Sequence changes in a nanobody designed against YafQ

The target is the bacterial mRNA interferase YafQ: MKYQLKITRSFKIDYKKLNKQETQDTDEIIKKLLDDSPLEEKNHDHELTGNYSGYRECHVHPDLLLVYKKDSDECVLVMTCYRISSHTNIFDIKKSQKK

The starting binder is a nanobody (VHH), numbered sequentially along its chain: QVQLVESGGGLVQPGGSLRLSCAASGFTFSDYNMNWVRQPPGKGLEWVSGIGPTGVLATYADSVEGRFTIIRDNDKKMVYLQMTSLKTEDTAVYYCAKDREPYFGLVGENGGFESEGQGTQVTVSS

Predicted structure:
């Protein structure tokens, strides 16, 4: 794979809540991203803006969003997965898992 | 009737390498996170590494990150721990452990492991 995978504590917590189908579908998307392979149009892969500038988001399912970032830091390509959850859980300030 | 059988331990010098194996039976292996935990002499259990059901995501304790690699083979129902750059503080009995719940049951690092095996002894000594 082209990227080295890192995950945040928030991602780990989110990921452990997934059921079997969600886990399989999430892992498939992560494999594609690590190999720098294009996602399907239904995944709506795009760059975030504003306070989330530099992060990317894609839809594993319509309301199962992967928030990630790819860095080309020095000699190492790293993909960090930050969240895997619903839109509300990720972007609702009252439900932030970092608290 | 969960069975986890660890093997591959031994005596090794600092800087050496070992590969631990864990054979699993008695449950739907591909539904569970799998872990390695260890018990150093005279101490309690310490989580070492975990791997998700598909083998794509792996996590490590800070003390072993960059030196240990967890791998699973769902066809063979095996978990492995490739250990390199071993240190004397890595001396312990190593246990393979199934998460208590399929997929994700409990949140947190100590979310209910089930360790059923006798473990395998790793001794790192000059």
């Amino acid at each position: 794979m082209k990227y080295q995978l890192k995950i945040t504590r928030s991602f780990k917590i989110d990921y452990k809540k997934l059921n079997k189908q969600e886990t399989q579908d999430t892992d498939e998307i992560i494999k594609k991203l690590l190999d720098d392979s294009p996602l399907e149009e239904k995944n709506h892969d795009h760059e975030l803006t504003g306070n989330y500038s530099g992060y990317r988001e894609c839809h594993v399912h319509p309301d199962l969003l992967l928030v990630y970032k790819k860095d080309s830091d020095e000699c190492v390509l790293v993909m960090t997965c930050y969240r895997i959850s619903s839109h509300t859980n990720i972007f609702d300030i009252k439900k932030s898992q970092k608290k | 009737q969960v069975q986890l059988v660890e093997s591959g331990g031994g005596l090794v010098q600092p800087g050496g390498s070992l590969r631990l194996s864990c054979a699993a039976s008695g449950f739907t292996f591909s539904d569970y996170n799998m872990n390695w935990v260890r018990q150093p002499p005279g101490k309690g259990l310490e989580w070492v590494s975990g791997i998700g059901p598909t083998g794509v995501l792996a996590t490590y304790a800070d003390s072993v990150e960059g030196r240990f690699t967890i791998i699973r083979d769902n066809d063979k129902k095996m978990v492995y721990l490739q250990m390199t750059s071993l240190k004397t503080e890595d001396t312990a009995v190593y246990y393979c452990a199934k998460d208590r719940e399929p997929y994700f049951g409990l949140v947190g690092e100590n979310g209910g492991f089930e360790s059923e095996g006798q473990g395998t002894q790793v001794t790192v000594s000059s």

All structures and outcomes described here are computed, with the effect of each change inferred from a predicted complex and not from measurement.

In the first step, the binder variant N33→R + L57→P is predicted to lower affinity. The pair adds a long, positively charged side chain and a proline that restricts the backbone. Neither the starting design nor the variant is placed reliably on the target, so contacts cannot explain the decline. The starting design is kept.

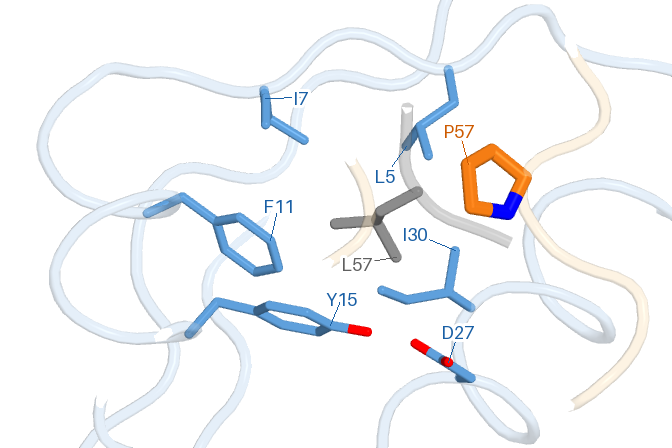
Binder change L57→P, with the old side chain in gray, the new one in orange and target residues L5, I7, F11, Y15, D27 and I30 in blue. Throughout, dashed lines are the polar contacts of just the one model drawn; the text follows the consensus of the predictions, so the two can differ.

Applied to the starting binder, F104→V is predicted to be neutral for binding. An aromatic ring gives way to a smaller, branched hydrophobic group. The binding mode is uncertain with either residue, and F104 stays.

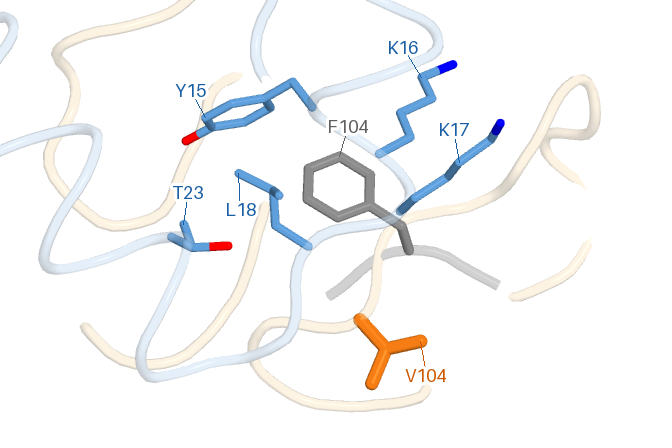
Binder change F104→V, with target residues Y15, K16, K17, L18 and T23.

If Y103→F is introduced, binding is expected to weaken. The change removes only the tyrosine hydroxyl. That group may be useful, but neither complex is defined well enough to identify a partner for it, and the tyrosine is retained.

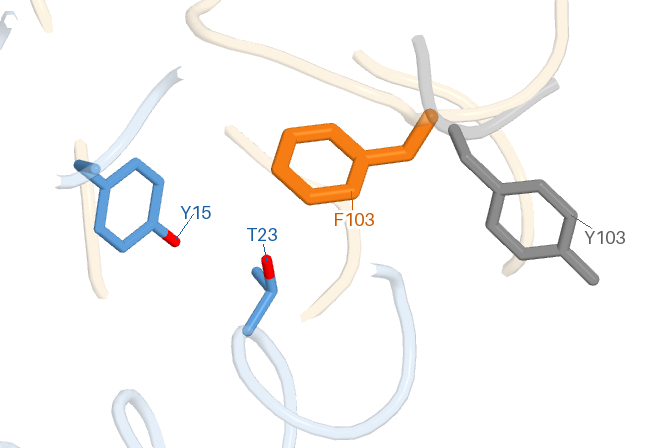
Binder change Y103→F near target Y15 and T23, with the old binder overlaid on the new pose.

Variant L57→N is predicted to reduce affinity. It replaces a hydrophobic side chain with a polar amide of similar size. A preference for nonpolar bulk is one possible reading, although the binder still has no dependable placement against which to check it. The change is dropped.

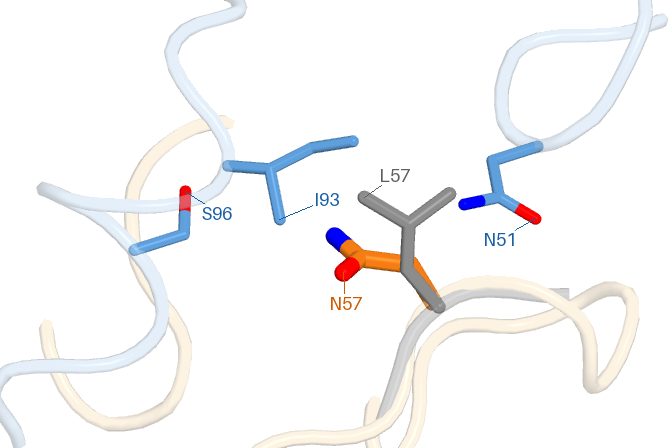
Binder change L57→N near target N51, I93 and S96, with the old binder overlaid on the new pose.

The pair T54→S + G108→T is predicted to be detrimental to binding. One position loses a methyl group, while the other exchanges flexible glycine for a branched residue. With both complexes uncertain, the loss cannot be traced to a contact or to either change alone, and neither is kept.

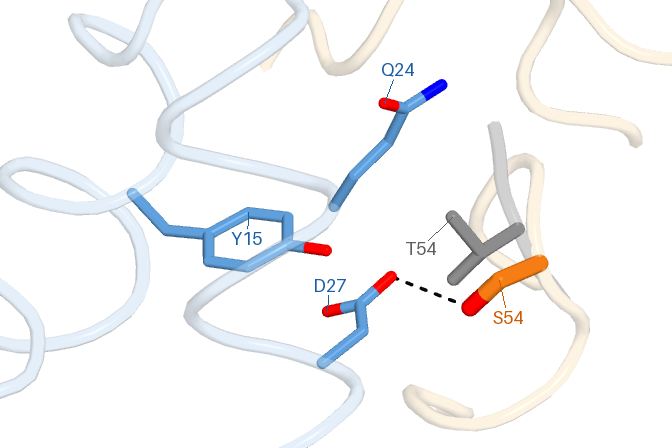
Binder change T54→S, with target residues Y15, Q24 and D27.

With F104→D, the expected result is essentially no change in binding. An acid is thus tolerated here much as valine is, suggesting that the ring contributes little in this background. The binder's placement remains unresolved, and the starting design stands.

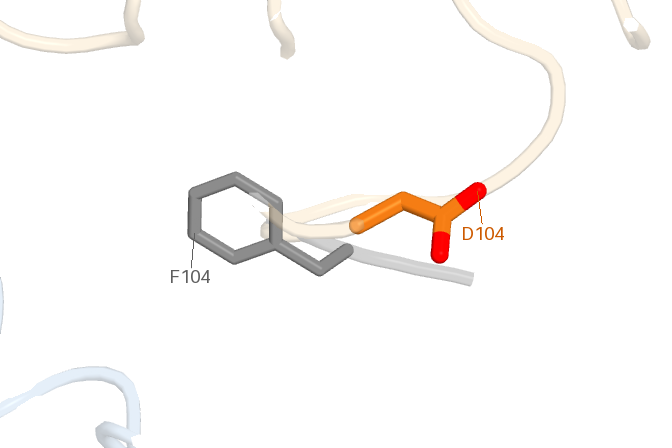
Binder change F104→D, with the old binder overlaid on the new pose and no target residue near enough to draw.

Variant Y103→Q is predicted to preserve affinity and is not carried forward. The glutamine makes no persistent contact with the target. Glutamine and tyrosine both have a polar tip that the less favorable phenylalanine lacks, but no modelled contact confirms this as the reason for the difference.

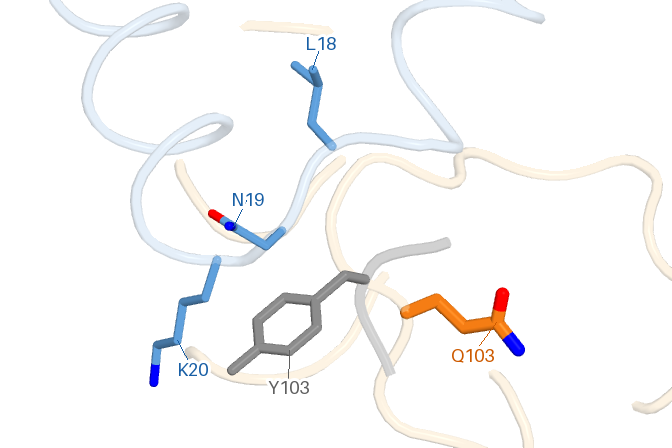
Binder change Y103→Q, with target residues L18, N19 and K20.

Applied to the starting binder, L57→I + L106→I is predicted to benefit binding. The binder now takes a defined position, with its I57 against target I7, on a strand, and F11 and Y15, on a helix. Binder I106 has no consistent partner. Isoleucine branches closer to the backbone than leucine and may fit this hydrophobic patch better, although the two changes are not tested separately. Both are carried forward in the best design so far.

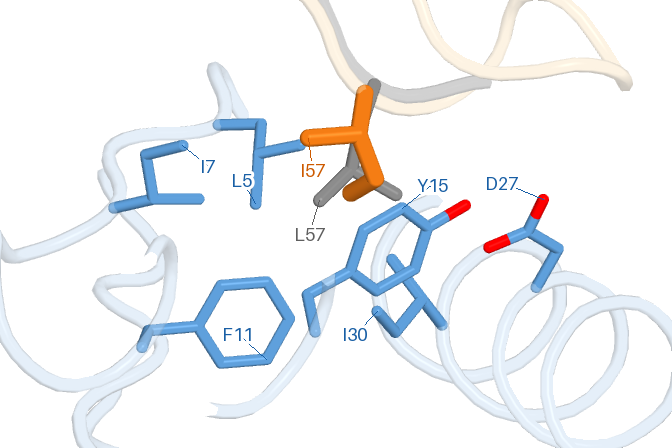
Binder change L57→I, with target residues L5, I7, F11, Y15, D27 and I30.

If V56→Y is added, the prediction is a large impairment of binding. Binder V56 rests against D27, I30 and K31 on a target helix, whereas the tyrosine variant has no reliable placement. A compact valine appears to suit this surface, which probably lacks room for an aromatic ring. Valine stays.

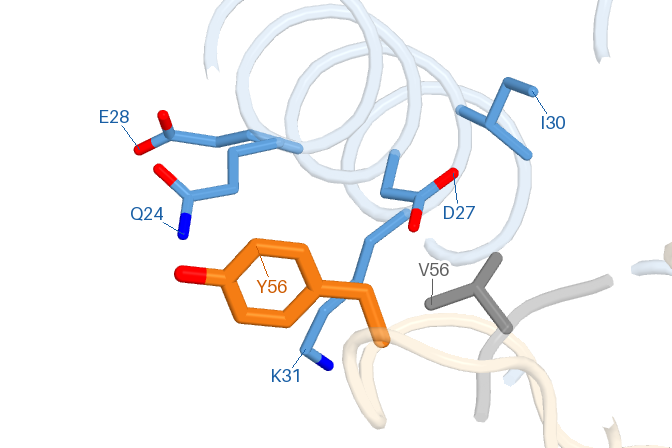
Binder change V56→Y, with target residues Q24, D27, E28, I30 and K31.

Variant F104→N + G105→E is predicted to leave affinity about the same. Binder F104 lies against target N19 and K20; the asparagine keeps the N19 contact and forms a hydrogen bond between its backbone and that of target L18. At binder position 105, glycine grazes target K17 and L18, and glutamate only brushes K16 and K17, without a salt bridge. Neither new side chain appears to add much, and the pair is not adopted.

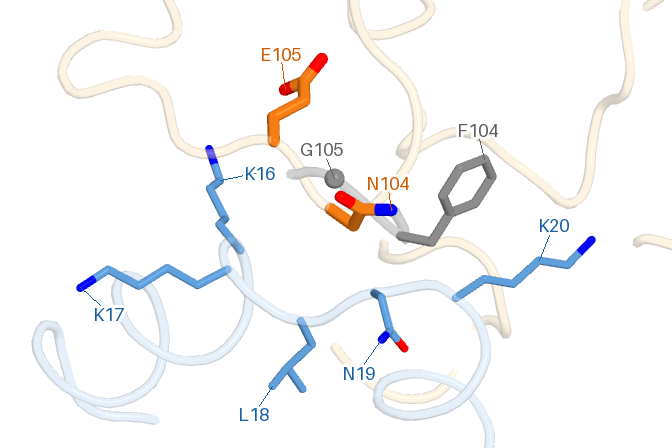
Binder changes F104→N + G105→E, with target residues K16 through K20.

Together, A58→W + N110→Q are predicted to be strongly detrimental to binding. Beforehand, binder A58 has no lasting target contact and N110 only just reaches target K16. Afterwards, the binding mode is uncertain. The bulky tryptophan could disturb the neighboring binder residues V56 and I57, but the longer amide at 110 may also contribute. Both changes are discarded.

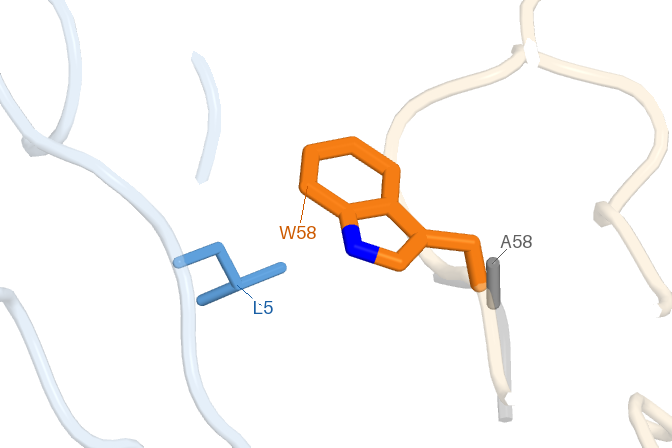
Binder change A58→W, with target residue L5.

If G105→L is introduced, binding is expected to be impaired. The glycine has only glancing contact with target K17 and L18, yet with leucine the complex is no longer well defined. Glutamate is tolerated here alongside F104→N, so a strict need for glycine is unlikely. A hydrophobic side chain may instead be a poor match for the nearby target lysines. G105 is retained.

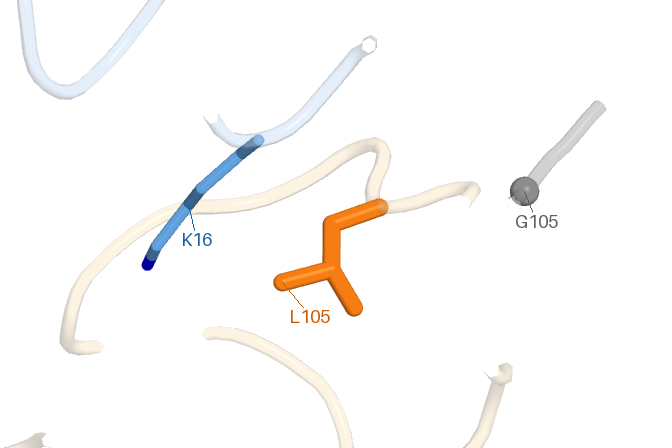
Binder change G105→L near target K16, with the variant overlaid on the earlier design's pose.

Variant I57→D is predicted to lower affinity sharply. The isoleucine covers target I7, F11 and Y15, and the aspartate variant loses its defined placement. Burying a carboxylate against these side chains would strip it of water without supplying a countercharge, which is a likely cause. Together with the earlier asparagine and proline variants, this points to a need for a suitably shaped hydrophobic residue, and I57 stays.

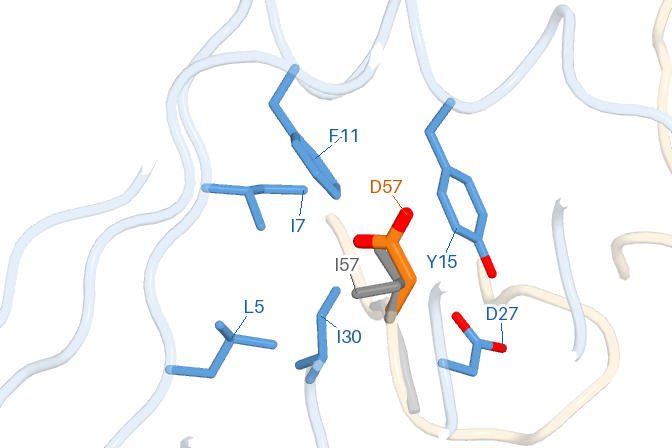
Binder change I57→D near target I7, F11 and Y15, with the variant overlaid on the earlier design's pose.

Applied to the best design so far, V107→P is predicted to be highly beneficial for binding. Neither valine nor proline maintains contact with the target, but the binder shifts position. Its I106 now lies against target K12 and Y15, and its E109 forms a salt bridge with K12. Contacts from binder I57 to target F11 and from binder T59 to target K12 are lost. Proline plausibly acts indirectly, holding the loop in a shape that presents its neighbors to the helix. The change is carried forward.

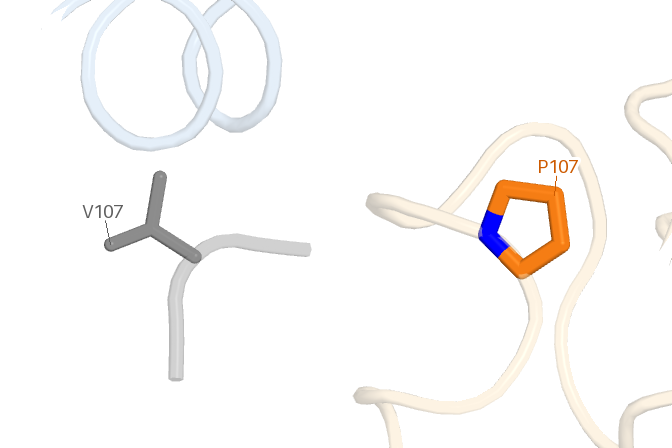
Binder change V107→P, with the old binder overlaid on the new pose and no target residue near enough to draw.

With V56→E, the expected result is a severe loss of binding. The valine sits against target D27 and I30, and the glutamate variant cannot be placed with confidence. A negative charge would probably be repelled by D27 and poorly accommodated beside nonpolar I30. As with tyrosine, the result favors a small hydrophobic residue, so V56 is kept.

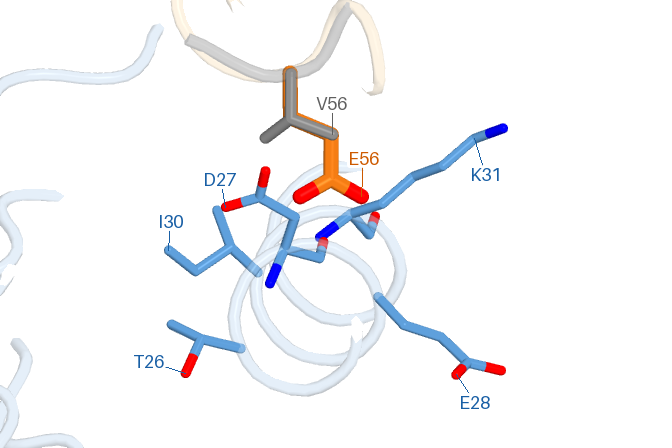
Binder change V56→E near target D27, E28, I30 and K31, with the variant overlaid on the earlier design's pose.

Variant G105→S + I106→P is predicted to reduce affinity greatly. Serine, like glycine, only skims target Y15 and K16. Binder I106 contacts target I7, K12 and Y15; proline keeps the latter two but exchanges I7 for K16, while binder I57 gains target L5. Reduced reach into the hydrophobic patch, or the constraint of consecutive prolines, may explain the decline, though an effect of serine cannot be excluded. Neither change is kept.

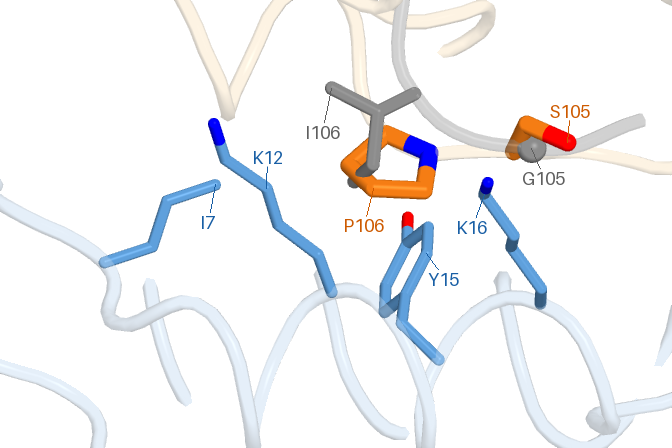
Binder changes G105→S + I106→P, with target residues I7, K12, Y15 and K16.

The pair I106→E + E109→D is predicted to be very damaging to binding. Glutamate at 106 retains contact with target K12 but gives up I7 and Y15. Binder E109 lies along target K12 and forms salt bridges with K12 and K16, whereas the shorter aspartate holds no stable contact. Both hydrophobic packing and charge pairing are lost, so their shares in the outcome cannot be separated. The pair is dropped.

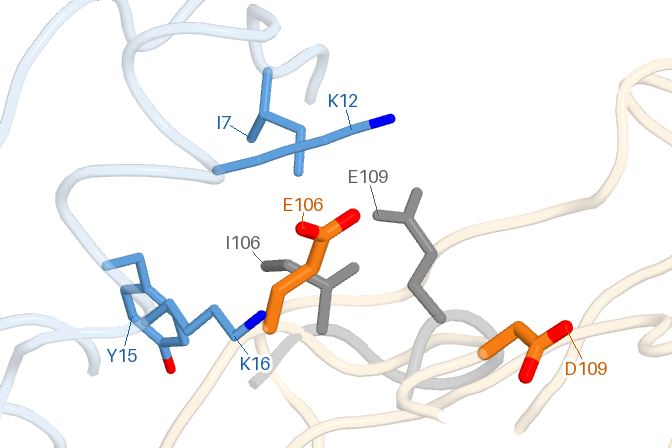
Binder changes I106→E + E109→D, with target residues I7, K12, Y15 and K16.

If E109→Q is introduced, binding is predicted to improve. Glutamine gives up both salt bridges but still lies against target K12. Elsewhere, binder I57 gains contact with target L5, binder I106 reaches target F11, and binder N110 forms a hydrogen bond to target K16. Exposed salt bridges often yield little net energy, and a neutral side chain of the same length may let the surrounding residues settle more closely. Q109 joins the best design so far.

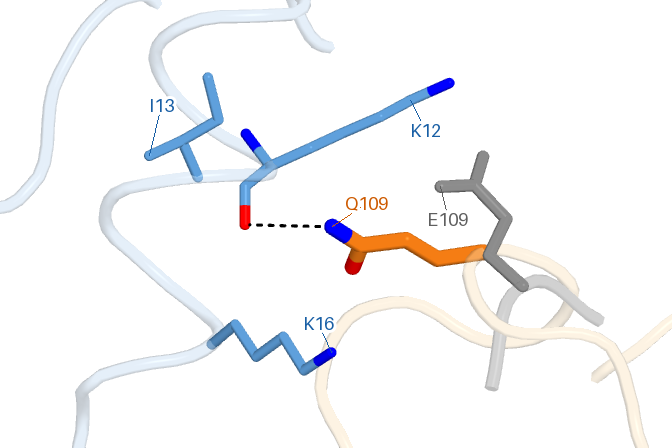
Binder change E109→Q, with target residues K12, I13 and K16.

Variant D31→A + Y103→W is predicted to lower affinity by a large margin. Alanine removes the salt bridge from binder D31 to target K20. Tryptophan at 103 contacts target K20, T23 and Q24 but lacks the tyrosine's hydrogen bond to Q24. The contacts gained in the preceding step also disappear. The two polar interactions may help align the whole interface, although neither is isolated here, and both original residues are retained.

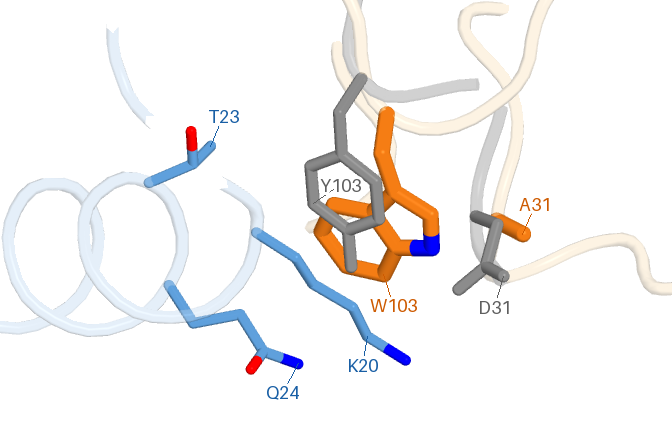
Binder changes D31→A + Y103→W, with target residues K20, T23 and Q24.

The best design overall carries L57→I + L106→I + V107→P + E109→Q. It is predicted to bind far better than the starting design, and its interface is modelled with confidence.

Its sequence is: QVQLVESGGGLVQPGGSLRLSCAASGFTFSDYNMNWVRQPPGKGLEWVSGIGPTGVIATYADSVEGRFTIIRDNDKKMVYLQMTSLKTEDTAVYYCAKDREPYFGIPGQNGGFESEGQGTQVTVSS

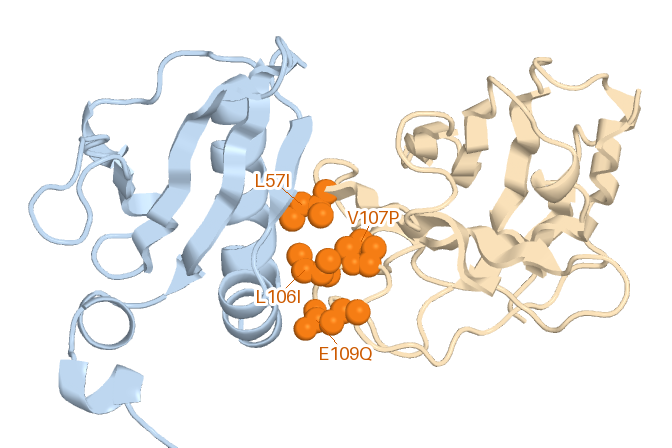
The final complex, with the target in pale blue, the binder in pale orange and the side chains that differ from the start as orange spheres.

Against YafQ, the predictions favor branched hydrophobic side chains where the target's strand meets its helices. Binder I57 covers target L5 and Y15, binder I106 covers I7, F11, K12 and Y15, and the compact binder V56 fits against D27, I30 and K31. Proline is favored at binder position 107, apparently for loop shape, and neutral glutamine is preferred to glutamate at 109 despite the nearby target lysines.

Around this core, the modelled interface uses an acid at binder position 31 to pair with target K20, and hydrogen bonds from binder T54, Y103 and N110 to target D27, Q24 and K16, respectively. The individual contributions of these polar contacts are less certain. Binder F104 touches target K16 but tolerates substitution in the earlier designs. The predictions disfavor a large ring or an acid at binder position 56, asparagine or aspartate at 57, phenylalanine at 103 and leucine at 105. On the weaker evidence of paired changes, they also disfavor replacing I106 with proline or glutamate, shortening residue 109, and giving up the polar contacts of D31 and Y103 together.